# Nanobody mutants against a Caldicellulosiruptor death-on-curing family protein

A lysine stands near the end of a helix, its positive charge set among leucine and isoleucine side chains. It marks the site examined here on the target, a death-on-curing family protein from Caldicellulosiruptor. The binder is a 120-residue nanobody (VHH). Nothing here is measured at the bench: all structures and changes in binding are a model's predictions.

Target sequence: MIMLSIEDVLLIAKKLIERFGGTFGIRNKGLLESSLNNAFQTFDGEELYKTDVEKIAVISYSIIRNHPMIDGNKRLGISVLLILCKLNNIILEYTREEAVDLAVRIAEGSIDIEDVVEWIKKHEKK

Starting nanobody: EVQLLESGGGEVQPGGSLRLSCAASGFTFSGYIMSWYRQAPGKQREWVSEITPRGRARYAESVKGRFTISRDNAKNTLYLQMSSLRAEDTAVYYCAKTLSGIFFRDAFHWGQGTLVTVKP

This is the structural model for those sequences.
Amino acid sequence: MIMLSIEDVLLIAKKLIERFGGTFGIRNKGLLESSLNNAFQTFDGEELYKTDVEKIAVISYSIIRNHPMIDGNKRLGISVLLILCKLNNIILEYTREEAVDLAVRIAEGSIDIEDVVEWIKKHEKK
Amino acid sequence: EVQLLESGGGEVQPGGSLRLSCAASGFTFSGYIMSWYRQAPGKQREWVSEITPRGRARYAESVKGRFTISRDNAKNTLYLQMSSLRAEDTAVYYCAKTLSGIFFRDAFHWGQGTLVTVKP
Repeated sequence: MIMLSIEDVLLIAKKLIERFGGTFGIRNKGLLESSLNNAFQTFDGEELYKTDVEKIAVISYSIIRNHPMIDGNKRLGISVLLILCKLNNIILEYTREEAVDLAVRIAEGSIDIEDVVEWIKKHEKK
Repeated sequence: EVQLLESGGGEVQPGGSLRLSCAASGFTFSGYIMSWYRQAPGKQREWVSEITPRGRARYAESVKGRFTISRDNAKNTLYLQMSSLRAEDTAVYYCAKTLSGIFFRDAFHWGQGTLVTVKP
């Protein structure tokens, strides 16, 4: 899987703050790192999240739920999801409103990682 | 950490050639669109060329036919072959890793730059 570095994620976060306002800054660096790294976690030598779609869902979900940045975590999480899909040849068809709605639902706690996986599959061009 | 290190700049006569290199590390080079930009003294940084992971290249009109972008994914290296150089090509040349998203057009990681001087 083609991945984003911490530096990439921070660059994205900075761009979002510049456009939409708020404070650019890391609230919890450990949570930012774990949000990216937990997708590649193994158990008994086998990856816990086996597909790129599952890994992308976990990363986006974790950024939004763990709230690692001072501001902009919803926009960051959905931006990372969409960029990782593009980098990994997962071609999505969606409206801006649909993407924002997903991020809001994750932040509210009304959906889980499996729902994010299904959202990606539903919007994938076949 | 993302690192981009340009080399190969120098002084050349008009009509001359140079080959720029950019050594990349800290990311999966083969998965990213890579670009060259340049900045002449007193001017804004301008796009020169880009190349996709699969090798599809695009060029600014001012350099089309004279410059060739290429990449070696096994060596994590981006190249710019410059030919028929002109005084207007004098600039600091930057290697760039580009990210684009739903809420912004482009975000960049930049190299340090390498100076190309075409003597009058």

Numbering runs sequentially along each chain, with no antibody scheme, making that lysine target K86. At the start, the binder's CDR3 loop supplies most contacts: K97 forms a salt bridge with target D8, while L99, I102, F103 and F104 lie against the target's helices. In CDR1, T28 and Y32 reach the target's N-terminus. Each mutant is built on the current lead and compared with it.

## G101->F

Computed binding goes down with G101->F. This CDR3 glycine only grazes target I83, and the mutant cannot be placed reliably, so contacts offer no explanation. The starting design remains the current lead.

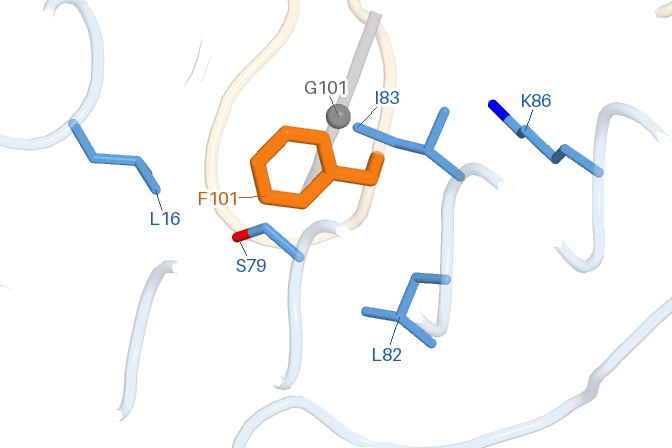
G101->F near target S79, L82 and I83, with the old side chain in gray, the new one in orange and target residues in blue. These views use one predicted model apiece and draw its polar contacts as dashes; the text follows the consensus of the predictions, so the two can differ.

## K97->Y

K97->Y sends computed binding down. Tyrosine lacks the charge that pairs the binder's lysine with target D8, a plausible cause, although the mutant's position is uncertain. Lysine stays.

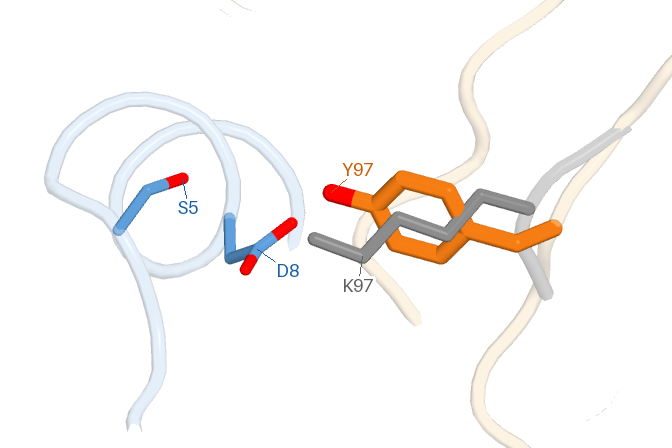
K97->Y, laid onto the earlier design's pose, beside target S5 and D8.

## I102->W

With I102->W, computed binding falls. The CDR3 isoleucine rests against target L82 and R96. Tryptophan may be too bulky there, but no dependable structure confirms this.

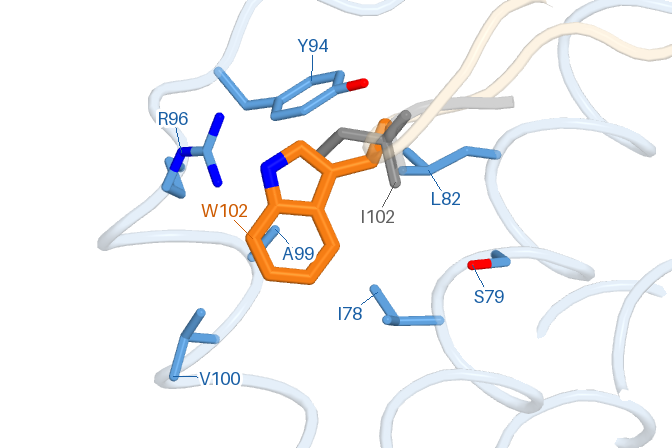
I102->W among target L82, Y94, R96 and A99.

## G31->N

Computed binding goes up with G31->N. The CDR1 glycine only brushes target I2 and L87, whereas asparagine lies against I2. Elsewhere, binder I33 gains contact with target K86 and L87, and binder E50 forms a salt bridge with K86. In exchange, binder Y32 loses its hydrogen bond to the target's M3 backbone and its contact with L87, and binder K97 parts from target D8. The benefit may come from this whole rearrangement. The mutant becomes the current lead.

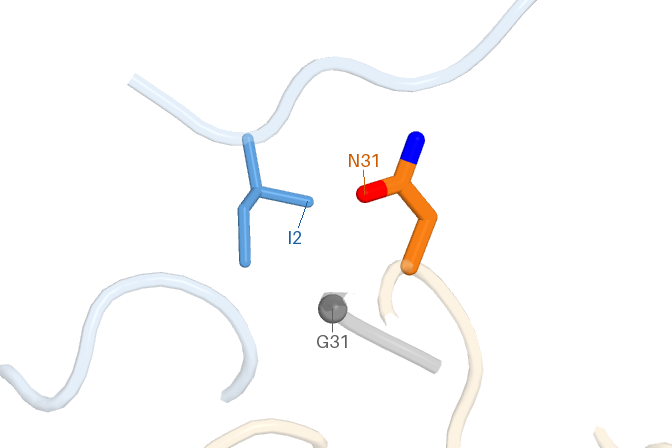
G31->N next to target I2.

## F103->E

F103->E drives computed binding sharply down. This CDR3 phenylalanine sits among target L16, F20, R75, I78 and R96, and its backbone hydrogen-bonds to target R19. The mutant has no trustworthy pose, but burying a carboxylate in place of the ring is probably costly, even with arginines nearby.

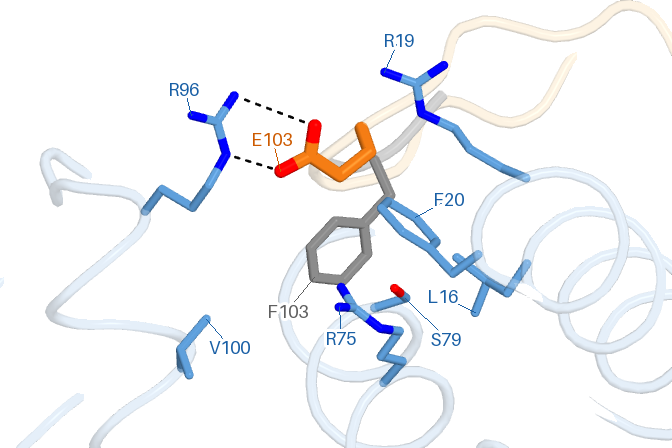
F103->E with target L16, R19, F20, R75 and R96.

## T52->G

Computed binding drops steeply with T52->G. The CDR2 threonine's faint contact with target K86 hardly accounts for so large a loss, and the mutant's placement is unresolved. Glycine might make the loop too flexible.

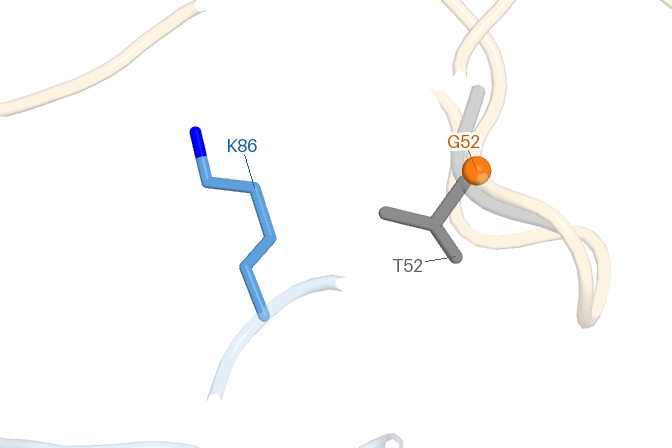
T52->G beside target K86.

## S100->Y

A large fall in computed binding follows S100->Y. The CDR3 serine hydrogen-bonds to target K86. Tyrosine holds its hydroxyl much farther from the backbone and probably cannot keep that bond, though the modelled complex is too uncertain to tell.

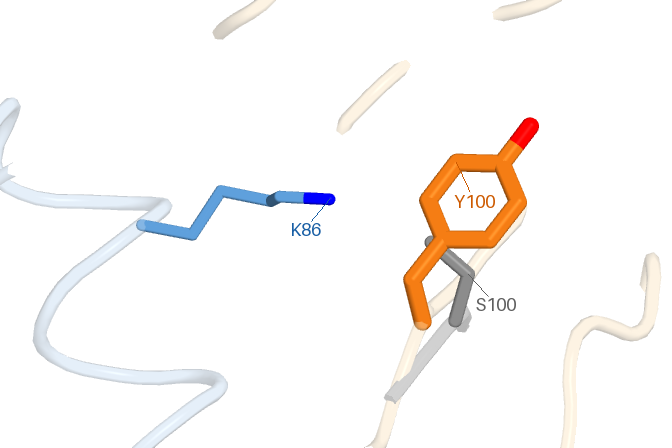
S100->Y beside target K86.

## F103->Q

With F103->Q, computed binding goes far down, and no reliable pose emerges. Neutral glutamine fares badly just as glutamate does, so charge alone is an unlikely cause. Both remove the ring that lies against target L16, F20 and I78, suggesting a need for nonpolar surface.

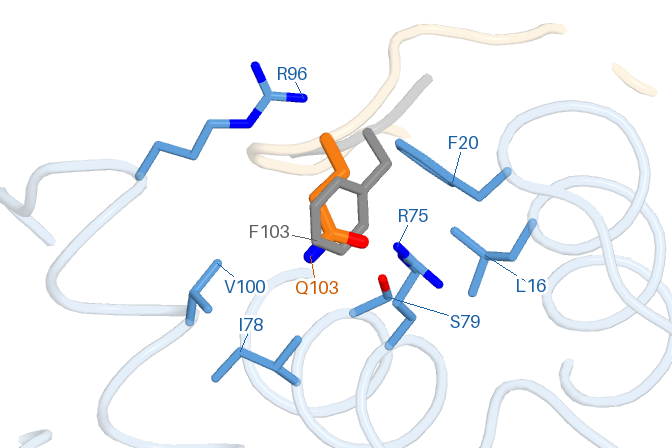
F103->Q with target L16, F20, I78 and R96.

## L99->F

L99->F takes computed binding up. In the current lead, this CDR3 leucine contacts target I12. Phenylalanine keeps that contact and extends to target L4, D8, L11 and I83, so the broader ring appears to fill a mostly hydrophobic patch better. The mutation is carried forward alongside G31->N.

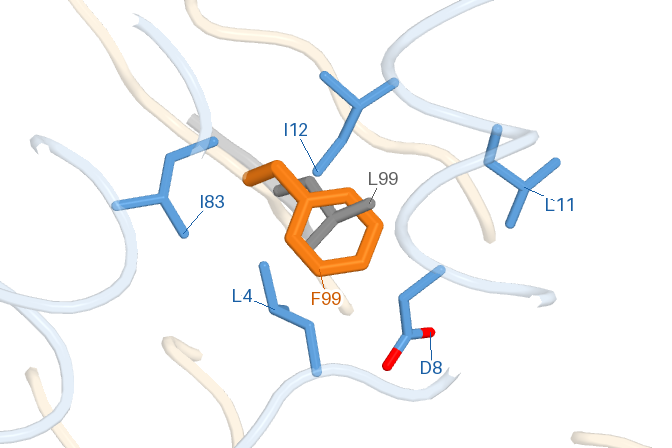
L99->F among target L4, D8, L11, I12 and I83.

## N31->Q

Computed binding goes down with N31->Q. Asparagine sits against target I2, but the longer glutamine only skims I2 and L87. Binder R56 gains a hydrogen bond to target N89, while binder R58 approaches the like charge of target K86. Looser packing and repulsion may both contribute. Asparagine stays.

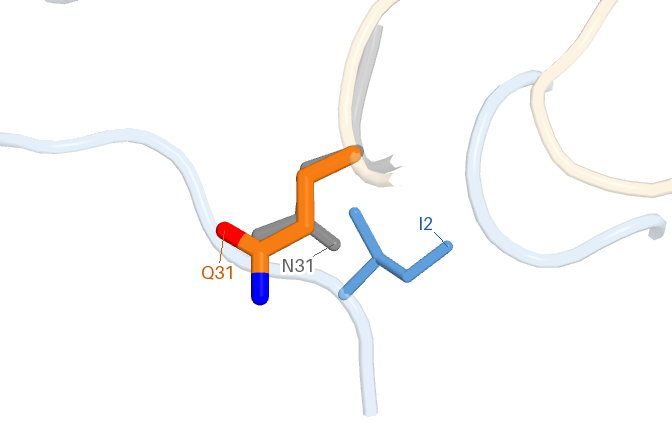
N31->Q next to target I2.

## F108->L

F108->L pulls computed binding down a long way. The CDR3 phenylalanine spans target L11 and K15, while leucine reaches only L11. Hydrophobicity alone seems insufficient without the ring's size or flat shape.

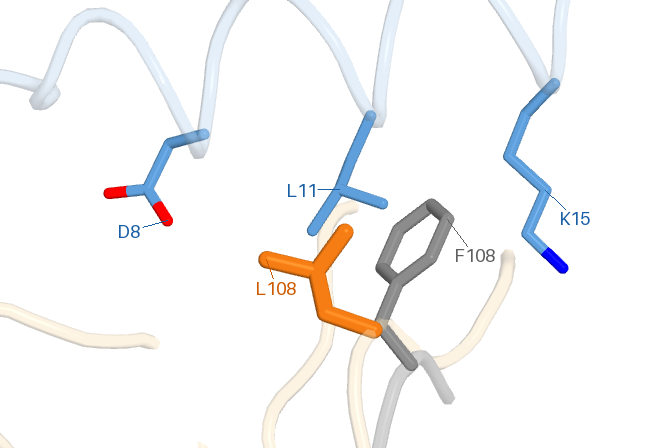
F108->L with target D8, L11 and K15.

## G101->F

On the current lead, G101->F sends computed binding sharply up. Where glycine scarcely meets target I83, the ring covers S79, L82 and I83, and the nanobody shifts. Binder F99 gains target K15 but leaves L4 and D8, and binder I102 leaves target L82. Binder F104 and F108 pick up target F20 and D8, respectively.

The same mutation lowers computed binding in the starting design. The backgrounds differ only by G31->N + L99->F, so one or both presumably let the ring fit. This mutant becomes the current lead.

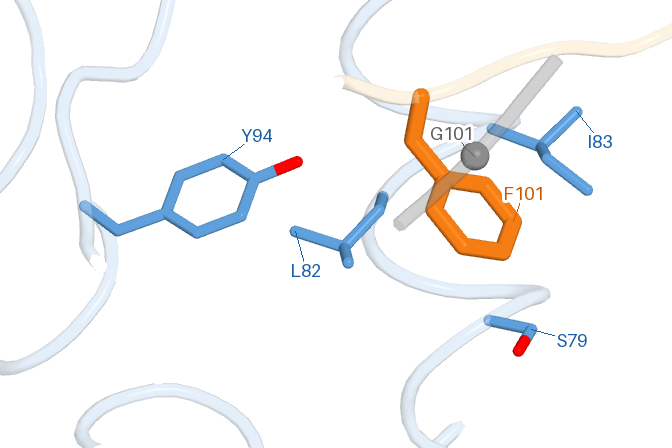
G101->F with target S79, L82, I83 and Y94.

## F108->R

Computed binding plunges with F108->R. The binder's ring now lies on target D8, L11 and I12, and the mutant cannot be positioned with confidence. Arginine could in principle pair with D8, but this result and the leucine one both point to a preference for the ring.

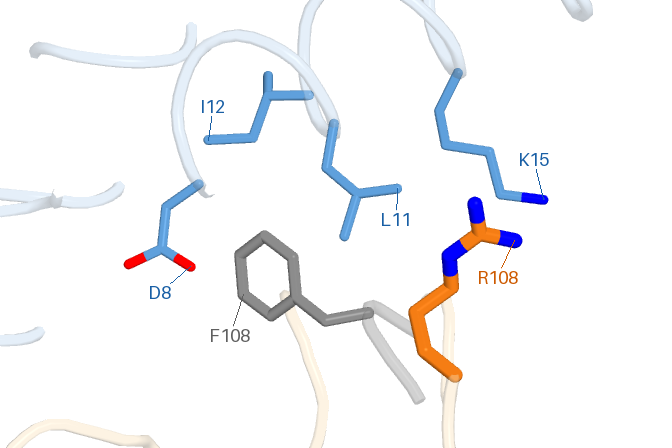
F108->R with target D8, L11, I12 and K15.

## T52->Q

T52->Q lowers computed binding. Threonine makes marginal contact with target K86, and glutamine adds only an equally faint one with target I91, leaving the loss unexplained. Given the glycine result, threonine's branched side chain may help shape CDR2.

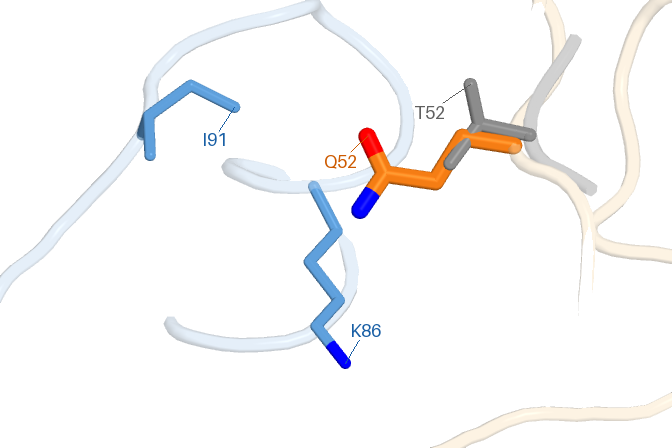
T52->Q near target K86 and I91.

## N31->R

With N31->R, computed binding goes steeply down. Arginine hydrogen-bonds to the backbone of target M3 but gives up asparagine's packing against I2. As with glutamine, a longer side chain seems to fit this spot poorly.

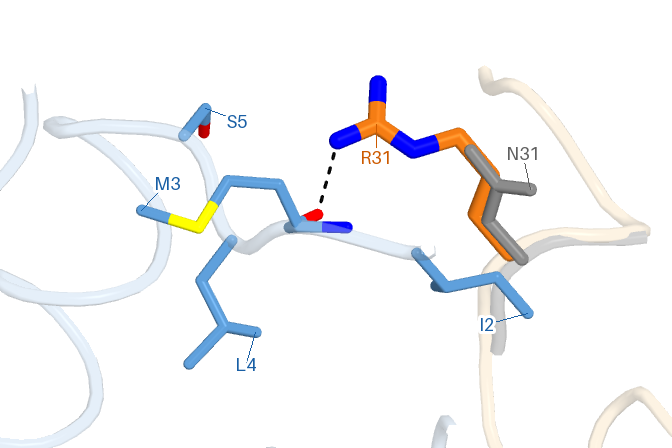
N31->R with target I2, M3, L4 and S5.

## R54->Y

Computed binding rises with R54->Y. The CDR2 arginine hardly reaches target N89, whereas tyrosine settles against target I2, N88 and N89. A ring with a polar tip plausibly suits this mix of aliphatic and amide side chains. The mutation is kept.

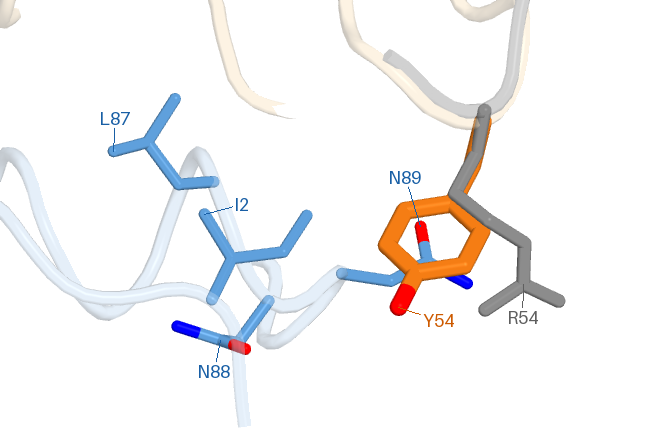
R54->Y with target I2, L87, N88 and N89.

## G31->N + R54->Y + L99->F + G101->F

The best design of the series carries these four mutations, and its computed binding is far above that of the start.

Final nanobody: EVQLLESGGGEVQPGGSLRLSCAASGFTFSNYIMSWYRQAPGKQREWVSEITPYGRARYAESVKGRFTISRDNAKNTLYLQMSSLRAEDTAVYYCAKTFSFIFFRDAFHWGQGTLVTVKP

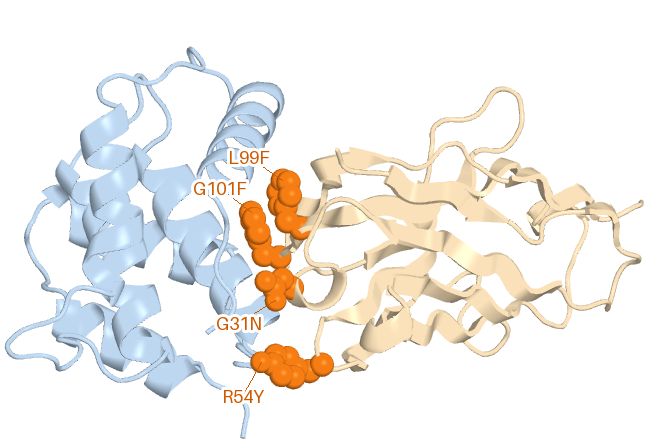
The final complex, with the target in pale blue, the binder in pale orange and side chains that differ from the start as orange spheres.

## What this target wants

The predictions favor an aromatic CDR3 spread over the target's helices. In the confidently modelled final complex, binder F99 and F108 share target I12, and binder F101 covers target S79, L82 and I83. Binder F103 now rests on target L82 and R96, while binder F104, never varied, covers target K15, L16, R19 and F20.

Polar partners surround these rings. Target K86 takes a salt bridge from binder E50 and a hydrogen bond from the small S100, with binder I33 and T52 alongside. Target D8 pairs with binder K97 again and hydrogen-bonds to binder Y32, and target K15 pairs with binder D106. Around target I2, the favored binder residues are a compact asparagine at 31 and tyrosine at 54.

On the binder, the predictions disfavor polar replacements at 103, losing the ring at 108, lengthening 31, tyrosine at 97 or 100, tryptophan at 102, and glycine or glutamine at 52. They favor phenylalanine at 101 conditionally: it lowers computed binding alone, but raises it greatly alongside N31 and F99.